User: The target is a TOBE domain-containing protein from Nostoc, possibly just one domain of it: MNFISVTVSAVNDSGATVRLPGDATVMIPVKPKTLSVWDRATLGIRPKHLRLDRNNPSVNGEVLVVERLGKETYLYIKIAGGETIVVQTDGDNPARIHDYVPIYINGELCHLFDQKGEVIPKLMVIT

The starting design is a nanobody: QVQLVESGGGLVQAGGSLRLACIASGRTLINYAVAWFRQAPGKEREFVAAIIVKFGLTYYGESVKGRFTISRDNAKNTVYLQMNRLKPEDTAVYFCAADKSFGQPGPFPELYDFWGQGTQVTVSS

Modelled complex:
């Protein structure tokens, strides 16, 4: 699981919008009852649920490590202003160390954790 | 199967330094993420720092960033926490923990399967 430090920027009946390092935002469909704007939280997302996407980037980062395991490749990417996260890609993905890559974060596939580390319930089932 | 023992704790004056060691046996740490947590009396465990041992990628809690450095010595099967410019609020029991998962090492104690017994660090004013 990747964990990214975020701040709540909006809350409504559809969920919470969070601000990532570098000021990008992601809407996560979570139950809003326990959240307030400016709350600090943690975004969680699995490596297999991230993708490189030049058309809809949420964040950009530098590839620090490429771990090729045949069927799959793991990219260890330092996101701008933030932590190093892991993206799982196809084994033939051409990314190399020092590449600067755009990453899409699908809010429907994210988890949100409060400051105590408790998961905030989702409005949708993650598959 | 992996067993962790912390060492290097003690009493130090504010502004001083200590180096903690997390010494592993039973299994090599190369395929683990290793984290340090700390717990002050009456408080929950707080994430301090972590390292993906295989690649040397490091992560820090906001309260220690710039003062603490996590590192590894694979030959000694050991992870270190160098603690500089210590403050009284750094007083706690320090624990090392290990996790064999893909992804970044998480900031939550529940993510870690293996724990040491802890070592006391006391910072006097």
């Amino acid at each position: 699981m990747n964990f990214i430090s975020v701040t709540v920027s909006a809350v409504n009946d559809s969920g919470a919008t969070v601000r990532l390092p570098g000021d990008a935002t992601v809407m996560i469909p979570v139950k809003p009852k326990t959240l307030s704007v400016w709350d600090r939280a943690t975004l969680g997302i699995r490596p297999k649920h991230l993708r490189l996407d030049r058309n809809n980037p949420s964040v950009n980062g530098e590839v620090l490590v490429v771990e090729r395991l045949g069927k799959e490749t793991y990219l260890y990417i330092k996101i701008a202003g933030g932590e190093t996260i892991v993206v799982q890609t196809d084994g033939d993905n051409p990314a190399r160390i020092h590449d600067y890559v755009p990453i899409y974060i699908n809010g429907e596939l994210c988890h949100l954790f409060d400051q105590k580390g408790e998961v905030i319930p989702k409005l949708m089932v993650i598959t | 199967q992996v067993q962790l023992v912390e060492s290097g704790g003690g009493l130090v004056q504010a502004g001083g330094s200590l180096r903690l060691a997390c010494i592993a046996s039973g299994r090599t740490l190369i395929n683990y993420a290793v984290a340090w947590f700390r717990q002050a009396p009456g408080k929950e465990r707080e994430f301090v720092a972590a390292i993906i041992v295989k690649f040397g990628l490091t992560y820090y809690g906001e309260s220690v960033k710039g003062r603490f450095t996590i590192s590894r010595d694979n030959a000694k099967n050991t992870v270190y926490l160098q603690m500089n410019r210590l403050k009284p609020e750094d007083t706690a029991v320090y624990f090392c923990a290990a996790d064999k998962s893909f992804g970044q090492p998480g900031p939550f104690p529940e993510l870690y399967d293996f724990w040491g017994q802890g070592t006391q660090v006391t910072v006097s004013s």

How does it sit on the target?

Reply: It binds through two loops in the model, with residues numbered sequentially along each chain. In CDR2, Ile52, Phe55 and Leu57 gather around the target's Tyr76, Lys54 pairs with its Glu67, and Tyr59 meets its Thr84. CDR3 lies along the target's N-terminus, with Phe108 reaching a neighbouring patch. All structures and outcomes here are computed, and none has been tested experimentally.

User: Does L57R make this a weaker binder?

Reply: Yes, it is predicted to be weaker. The binder's Leu57 rests against the target's Tyr76, whereas the arginine candidate has no reliable placement. A long, charged side chain probably suits that aromatic surface poorly.

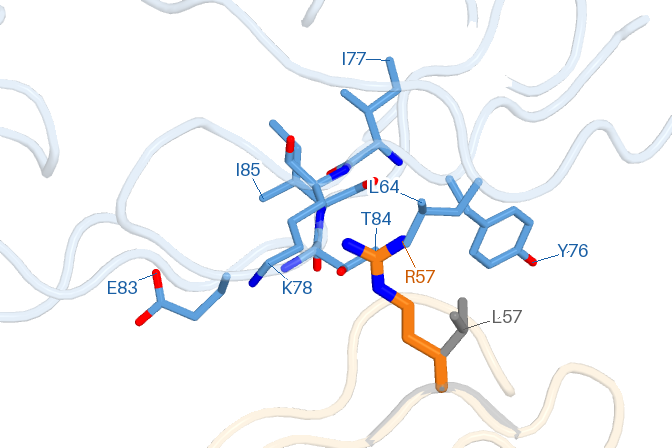
L57R overlaid on the earlier design's pose near Tyr76 and Thr84, with the old side chain gray, the new one orange and target residues blue. In every panel, a dashed line is a polar contact in that particular model; the text counts only contacts that most of the models share.

User: Could G106R in CDR3 give a tighter hold?

Reply: No, the predicted hold is looser. Gly106 only grazes the target's Phe3, and with arginine the binding position becomes uncertain. The loop may need glycine's small size or backbone freedom.

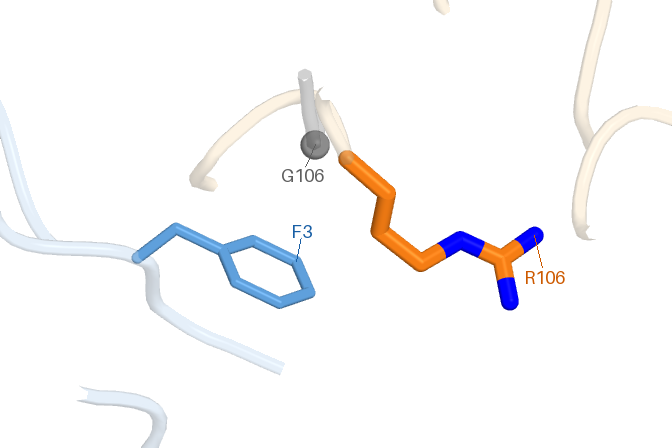
G106R superimposed on the earlier pose, beside the target's Phe3.

User: Is binding enhanced by F55L?

Reply: No, it is diminished in the model. The binder's Phe55 lies across the target's Val65, Glu67 and Tyr76, while leucine yields no dependable arrangement. Leucine is also hydrophobic, so the flat ring may be what matters.

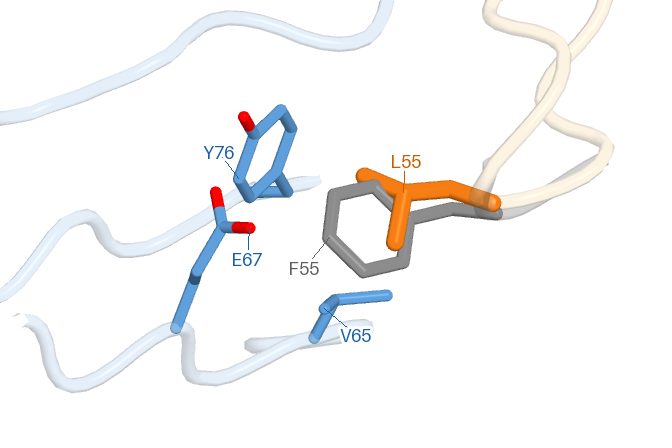
F55L with the target's Val65, Glu67 and Tyr76.

User: Does K54R weaken binding?

Reply: Yes, according to the prediction. The binder's Lys54 forms a salt bridge with the target's Glu67. Arginine keeps the charge, yet the complex is poorly defined, so shape may count too. The starting design remains the current lead.

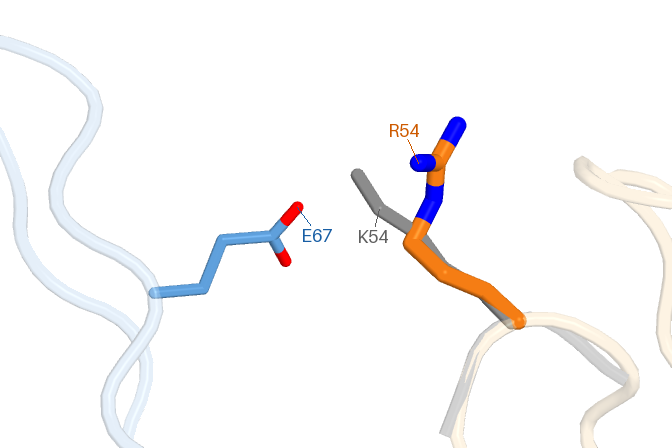
K54R next to the target's Glu67.

User: Do F55Y and L57I together make a weaker binder?

Reply: Not weaker; far stronger, in fact, as modelled. Tyr55 keeps the ring's contacts, and its hydroxyl allows a hydrogen bond to the target's Glu67. Ile57 stays on the target's Tyr76 and also reaches Thr84. Either or both could account for the gain, and both carry forward in the current lead.

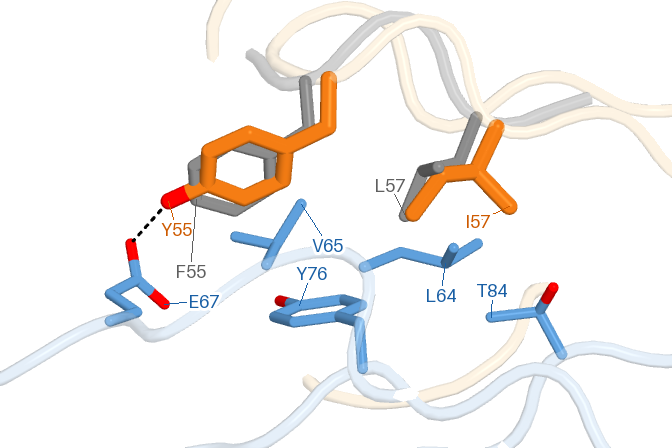
F55Y and L57I among the target's Val65, Glu67, Tyr76 and Thr84.

User: Could I57L with D99V tighten the hold?

Reply: No, the computed hold stays similar. Leu57 still touches the target's Tyr76 but trades Thr84 for Leu64. Binder position 99 makes no lasting contact as either aspartate or valine. Leucine seems tolerable at 57, at least in this pairing, but neither replacement is kept.

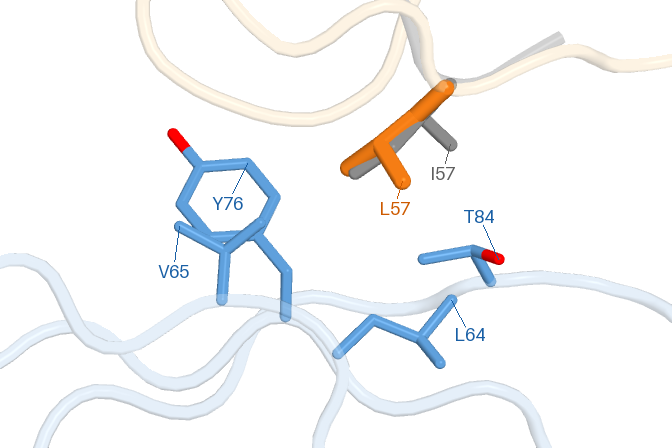
I57L near the target's Leu64, Tyr76 and Thr84.

User: Is binding enhanced by Y55D plus L111M?

Reply: No, predicted binding is greatly diminished. In the current lead, Tyr55 bonds to the target's Glu67 and Leu111 leans on its Phe3; this candidate cannot be placed reliably. Aspartate removes the ring and could repel Glu67, though methionine may share the blame.

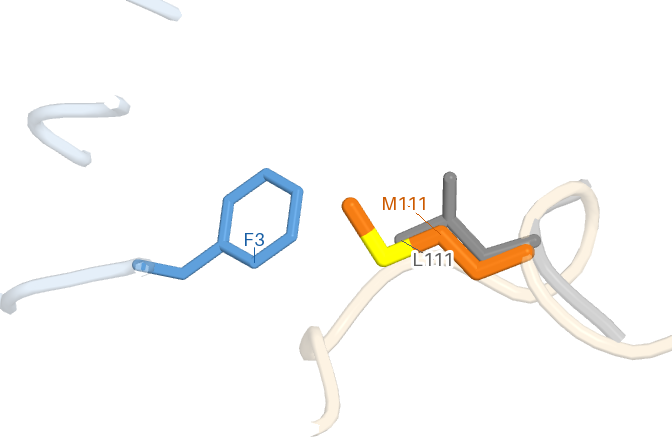
L111M mapped onto the earlier pose, beside the target's Phe3.

User: Does combining I52V and Y55F weaken binding?

Reply: Yes, it is expected to. The shorter Val52 hardly reaches the target's Tyr76, which Ile52 sits against. Phe55 retains the ring's packing but cannot hydrogen-bond to the target's Glu67. Either loss could matter.

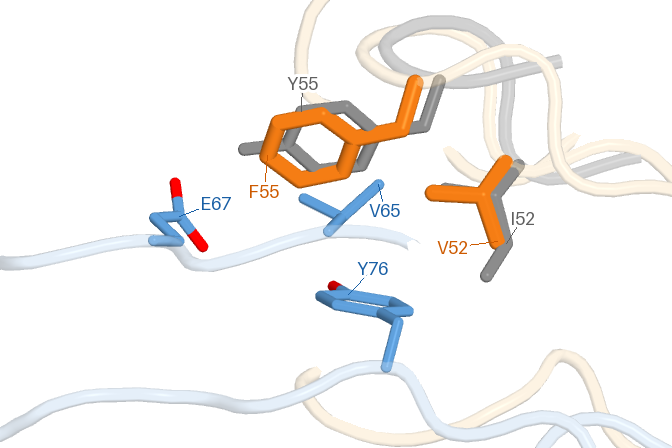
I52V and Y55F with the target's Val65, Glu67 and Tyr76.

User: Would Y59K leave the binder weaker?

Reply: Yes, much weaker in the prediction. Tyr59 lies against the target's Thr84 and hydrogen-bonds to its backbone. Lysine instead bonds to the target's Phe3 backbone and forms a salt bridge with Glu83, while the binder's Gln104 loses its packing against the target's Asn2. The new polar contacts apparently cannot make up for these losses.

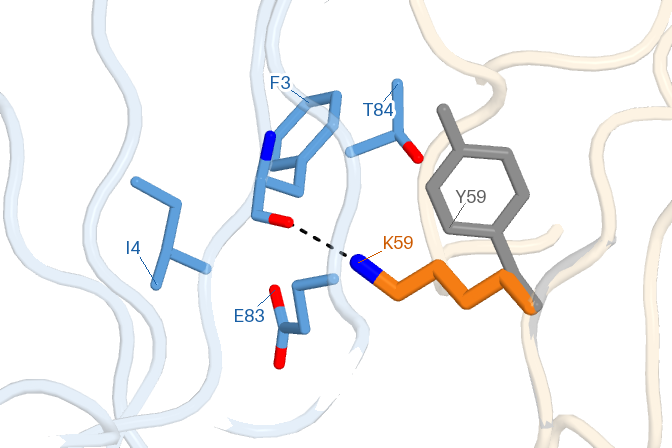
Y59K near the target's Phe3, Glu83 and Thr84.

User: Could F108W give a tighter hold?

Reply: No, the modelled hold is far looser. The binder's Phe108 nestles among the target's Phe3, Thr42, Phe113 and Gly117. With tryptophan, no convincing complex emerges, which suggests the larger ring does not fit.

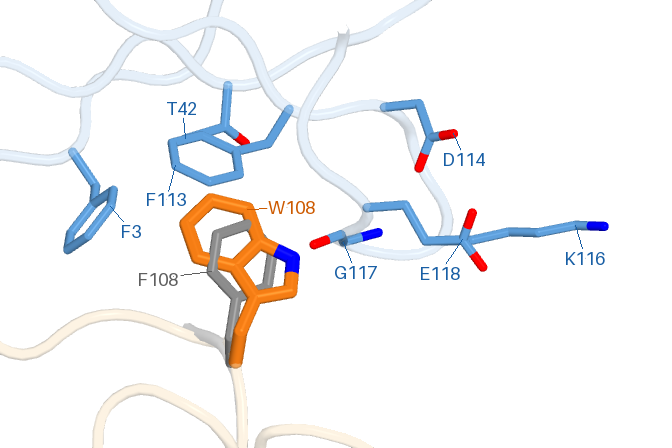
F108W amid the target's Phe3, Thr42, Phe113 and Gly117.

User: Is binding enhanced by I57T with G106Y?

Reply: No, computed binding is sharply diminished, and the binder's position is uncertain. Threonine puts a polar group where Ile57 covers the target's Tyr76 and Thr84, and tyrosine adds bulk where Gly106 skims its Phe3. Their effects cannot be separated.

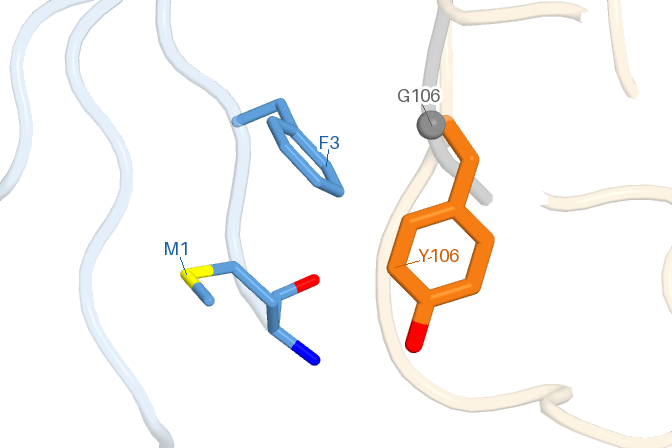
G106Y laid over the earlier pose, near the target's Met1 and Phe3.

User: Does F102R weaken binding?

Reply: No, it is predicted to strengthen it. In the current lead, Phe102 touches the target's Leu69 and Tyr74. Arginine keeps Tyr74, adds a salt bridge to Glu67 and makes a backbone-to-backbone hydrogen bond with Met1. Elsewhere, the binder's Tyr59 settles against the target's Glu83, and Gln104 gains hydrogen bonds to Asn2 and Glu83. Arginine probably suits this spot because its long stem can lie on a ring while its tip meets an acid. This candidate becomes the current lead.

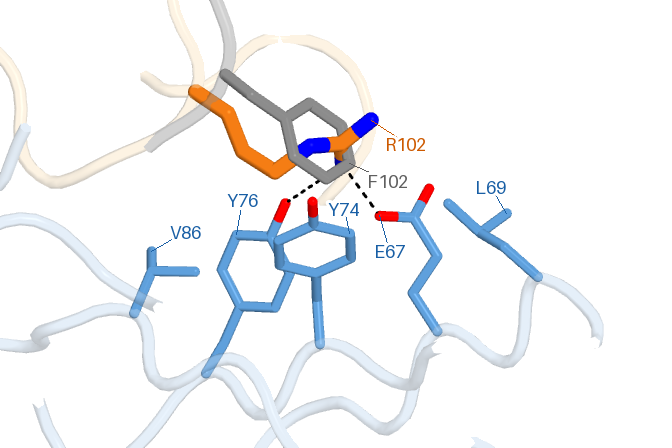
F102R with the target's Glu67, Leu69 and Tyr74.

User: Does Q104S make a weaker binder?

Reply: Not weaker; the model makes it stronger. Like glutamine, Ser104 touches the target's Asn2, bonds to it through its own backbone, and hydrogen-bonds to the Phe3 backbone. It gives up the bond to Glu83, so the contacts alone do not explain the gain; a smaller side chain may simply fit more easily. Ser104 joins the current lead.

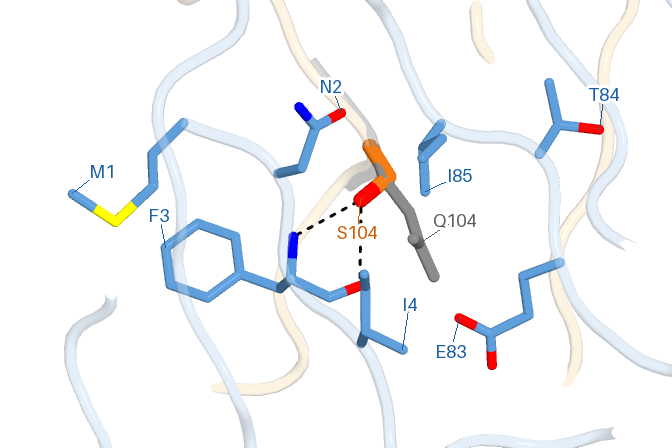
Q104S beside the target's Asn2, Phe3 and Glu83.

User: Could G103W tighten the hold?

Reply: No, a looser hold is predicted. Gly103 just brushes the target's Met1, Asn2, Pro47 and Val86, whereas tryptophan presses against Pro47, Tyr74 and Val86. The binder's Arg102 gains a backbone bond to Tyr76, and Phe108 picks up Phe3. However, the backbone bonds from Arg102 to Met1 and from Ser104 to Asn2 disappear. The bulk seems to shift the loop away from its N-terminal partners.

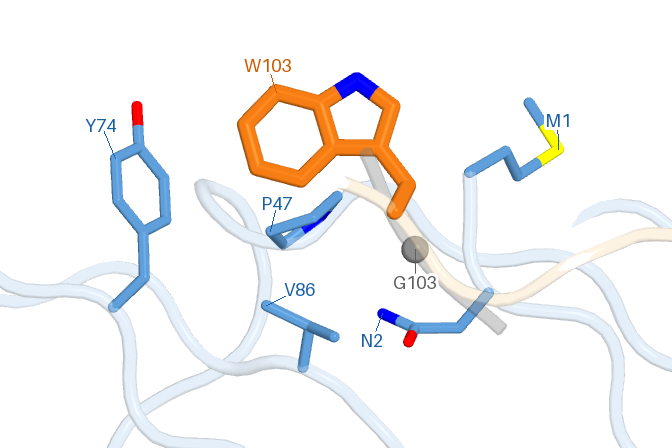
G103W among the target's Met1, Asn2, Pro47, Tyr74 and Val86.

User: Is binding enhanced by Y55E?

Reply: No, it is strongly diminished in the model. Glutamate still touches the target's Val65 and Tyr76, but tyrosine's hydrogen bond to Glu67 gives way to two negative charges close together. Repulsion and the missing ring are both likely costs.

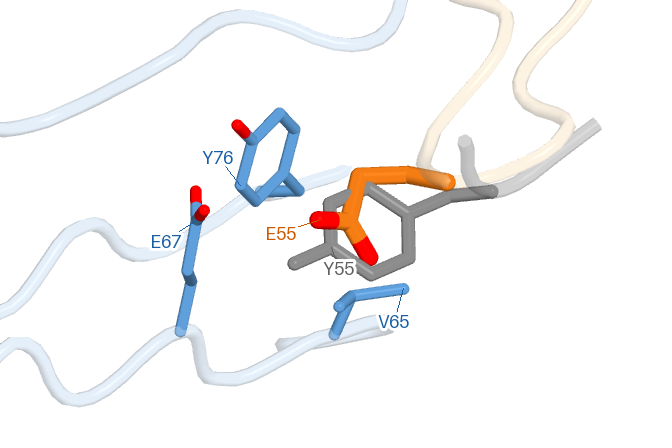
Y55E alongside the target's Val65, Glu67 and Tyr76.

User: Does F108Q weaken binding?

Reply: Yes, predicted binding weakens. In the current lead, Phe108 contacts the target's Thr42, Phe113 and Gly117, and glutamine keeps only Gly117. Taken with the tryptophan result, this suggests a site that wants a hydrophobic ring of phenylalanine's size.

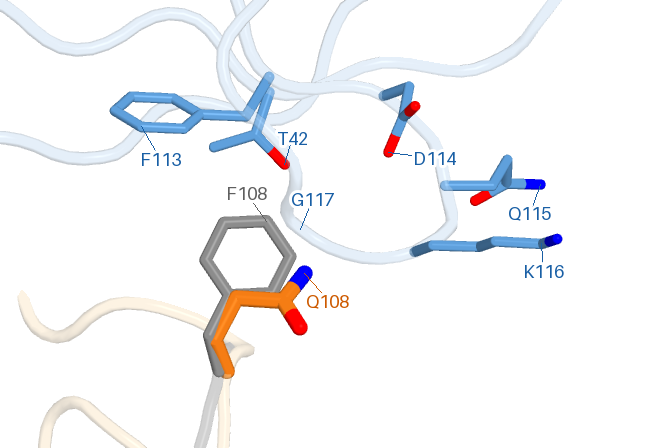
F108Q near the target's Thr42, Phe113 and Gly117.

User: Would S104V make the binder weaker?

Reply: Yes, weaker as computed. Valine touches the target's Asn2 and Ile85 but loses serine's hydrogen bonds to Asn2 and Phe3. The binder's Arg102 also loses its backbone bond to Met1, although Phe108 gains contact with Phe3. Glutamine and serine both keep those bonds, so a polar residue appears to suit this position.

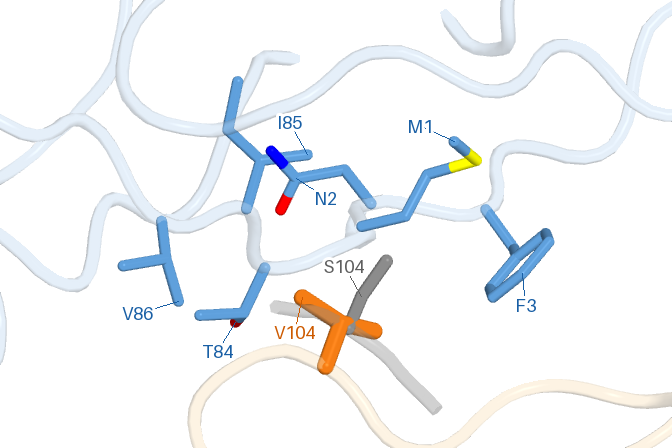
S104V with the target's Met1, Asn2, Phe3 and Ile85.

User: Could P105Y give a tighter hold?

Reply: No, the predicted hold is much looser. The binder's Pro105 scarcely meets the target's Phe3, while tyrosine hydrogen-bonds to that residue's backbone. Gly103 gains a backbone bond to the target's Tyr76, and Phe108 reaches Phe3. Yet Arg102 loses its bond to Met1, and Ser104 loses its bonds to Asn2 and Phe3. Proline's rigidity may hold the loop in shape for that pairing.

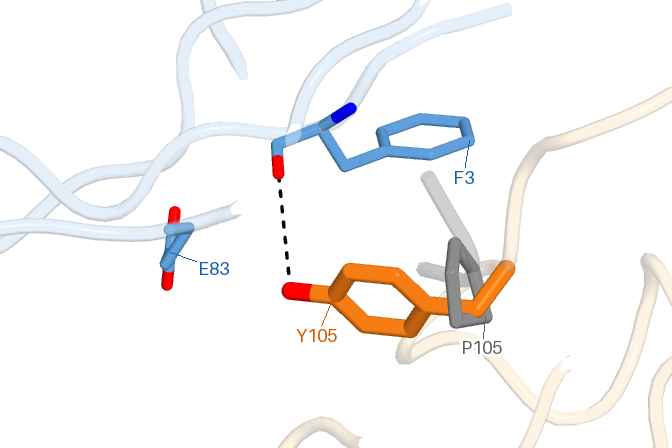
P105Y near the target's Phe3 and Glu83.

User: Which design comes out best overall?

Reply: The one carrying F55Y, L57I, F102R and Q104S. It is predicted to bind far better than the starting design, with a confidently modelled interface.

Its sequence is: QVQLVESGGGLVQAGGSLRLACIASGRTLINYAVAWFRQAPGKEREFVAAIIVKYGITYYGESVKGRFTISRDNAKNTVYLQMNRLKPEDTAVYFCAADKSRGSPGPFPELYDFWGQGTQVTVSS

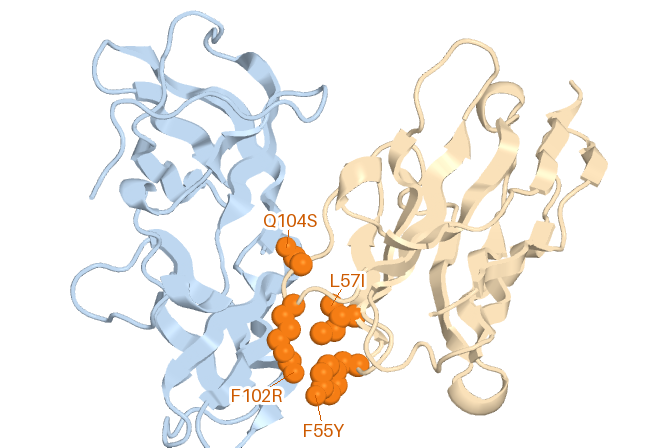
The whole final complex, with the target pale blue, the binder pale orange and the side chains that differ from the start as orange spheres.

User: What does this target want from a binder?

Reply: The predictions favor hydrophobic cover over the target's Tyr76, with positive charges and hydrogen-bond donors around its Glu67. On the binder, that means isoleucine at 52, tyrosine at 55 and isoleucine or possibly leucine at 57, with Lys54 and Arg102 supplying the salt bridges. Tyr59 is favored against the target's Thr84.

In CDR3, they favor a loop that hydrogen-bonds along the target's Met1, Asn2 and Phe3. Small, polar Ser104 suits this, and Gly103, Pro105 and Gly106 probably preserve the shape despite making little contact themselves. The binder's Pro107 and Leu111 cover the target's Phe3, while Phe108 fills the patch formed by Thr42, Phe113 and Gly117.

The predictions argue against acids or leucine at 55, arginine at 54 or 57, lysine at 59, valine at 104, and tryptophan or glutamine at 108. They also disfavor bulky replacements at 103, 105 and 106: extra contacts in this loop do not appear to pay when they cost the hydrogen bonds to the target's N-terminus.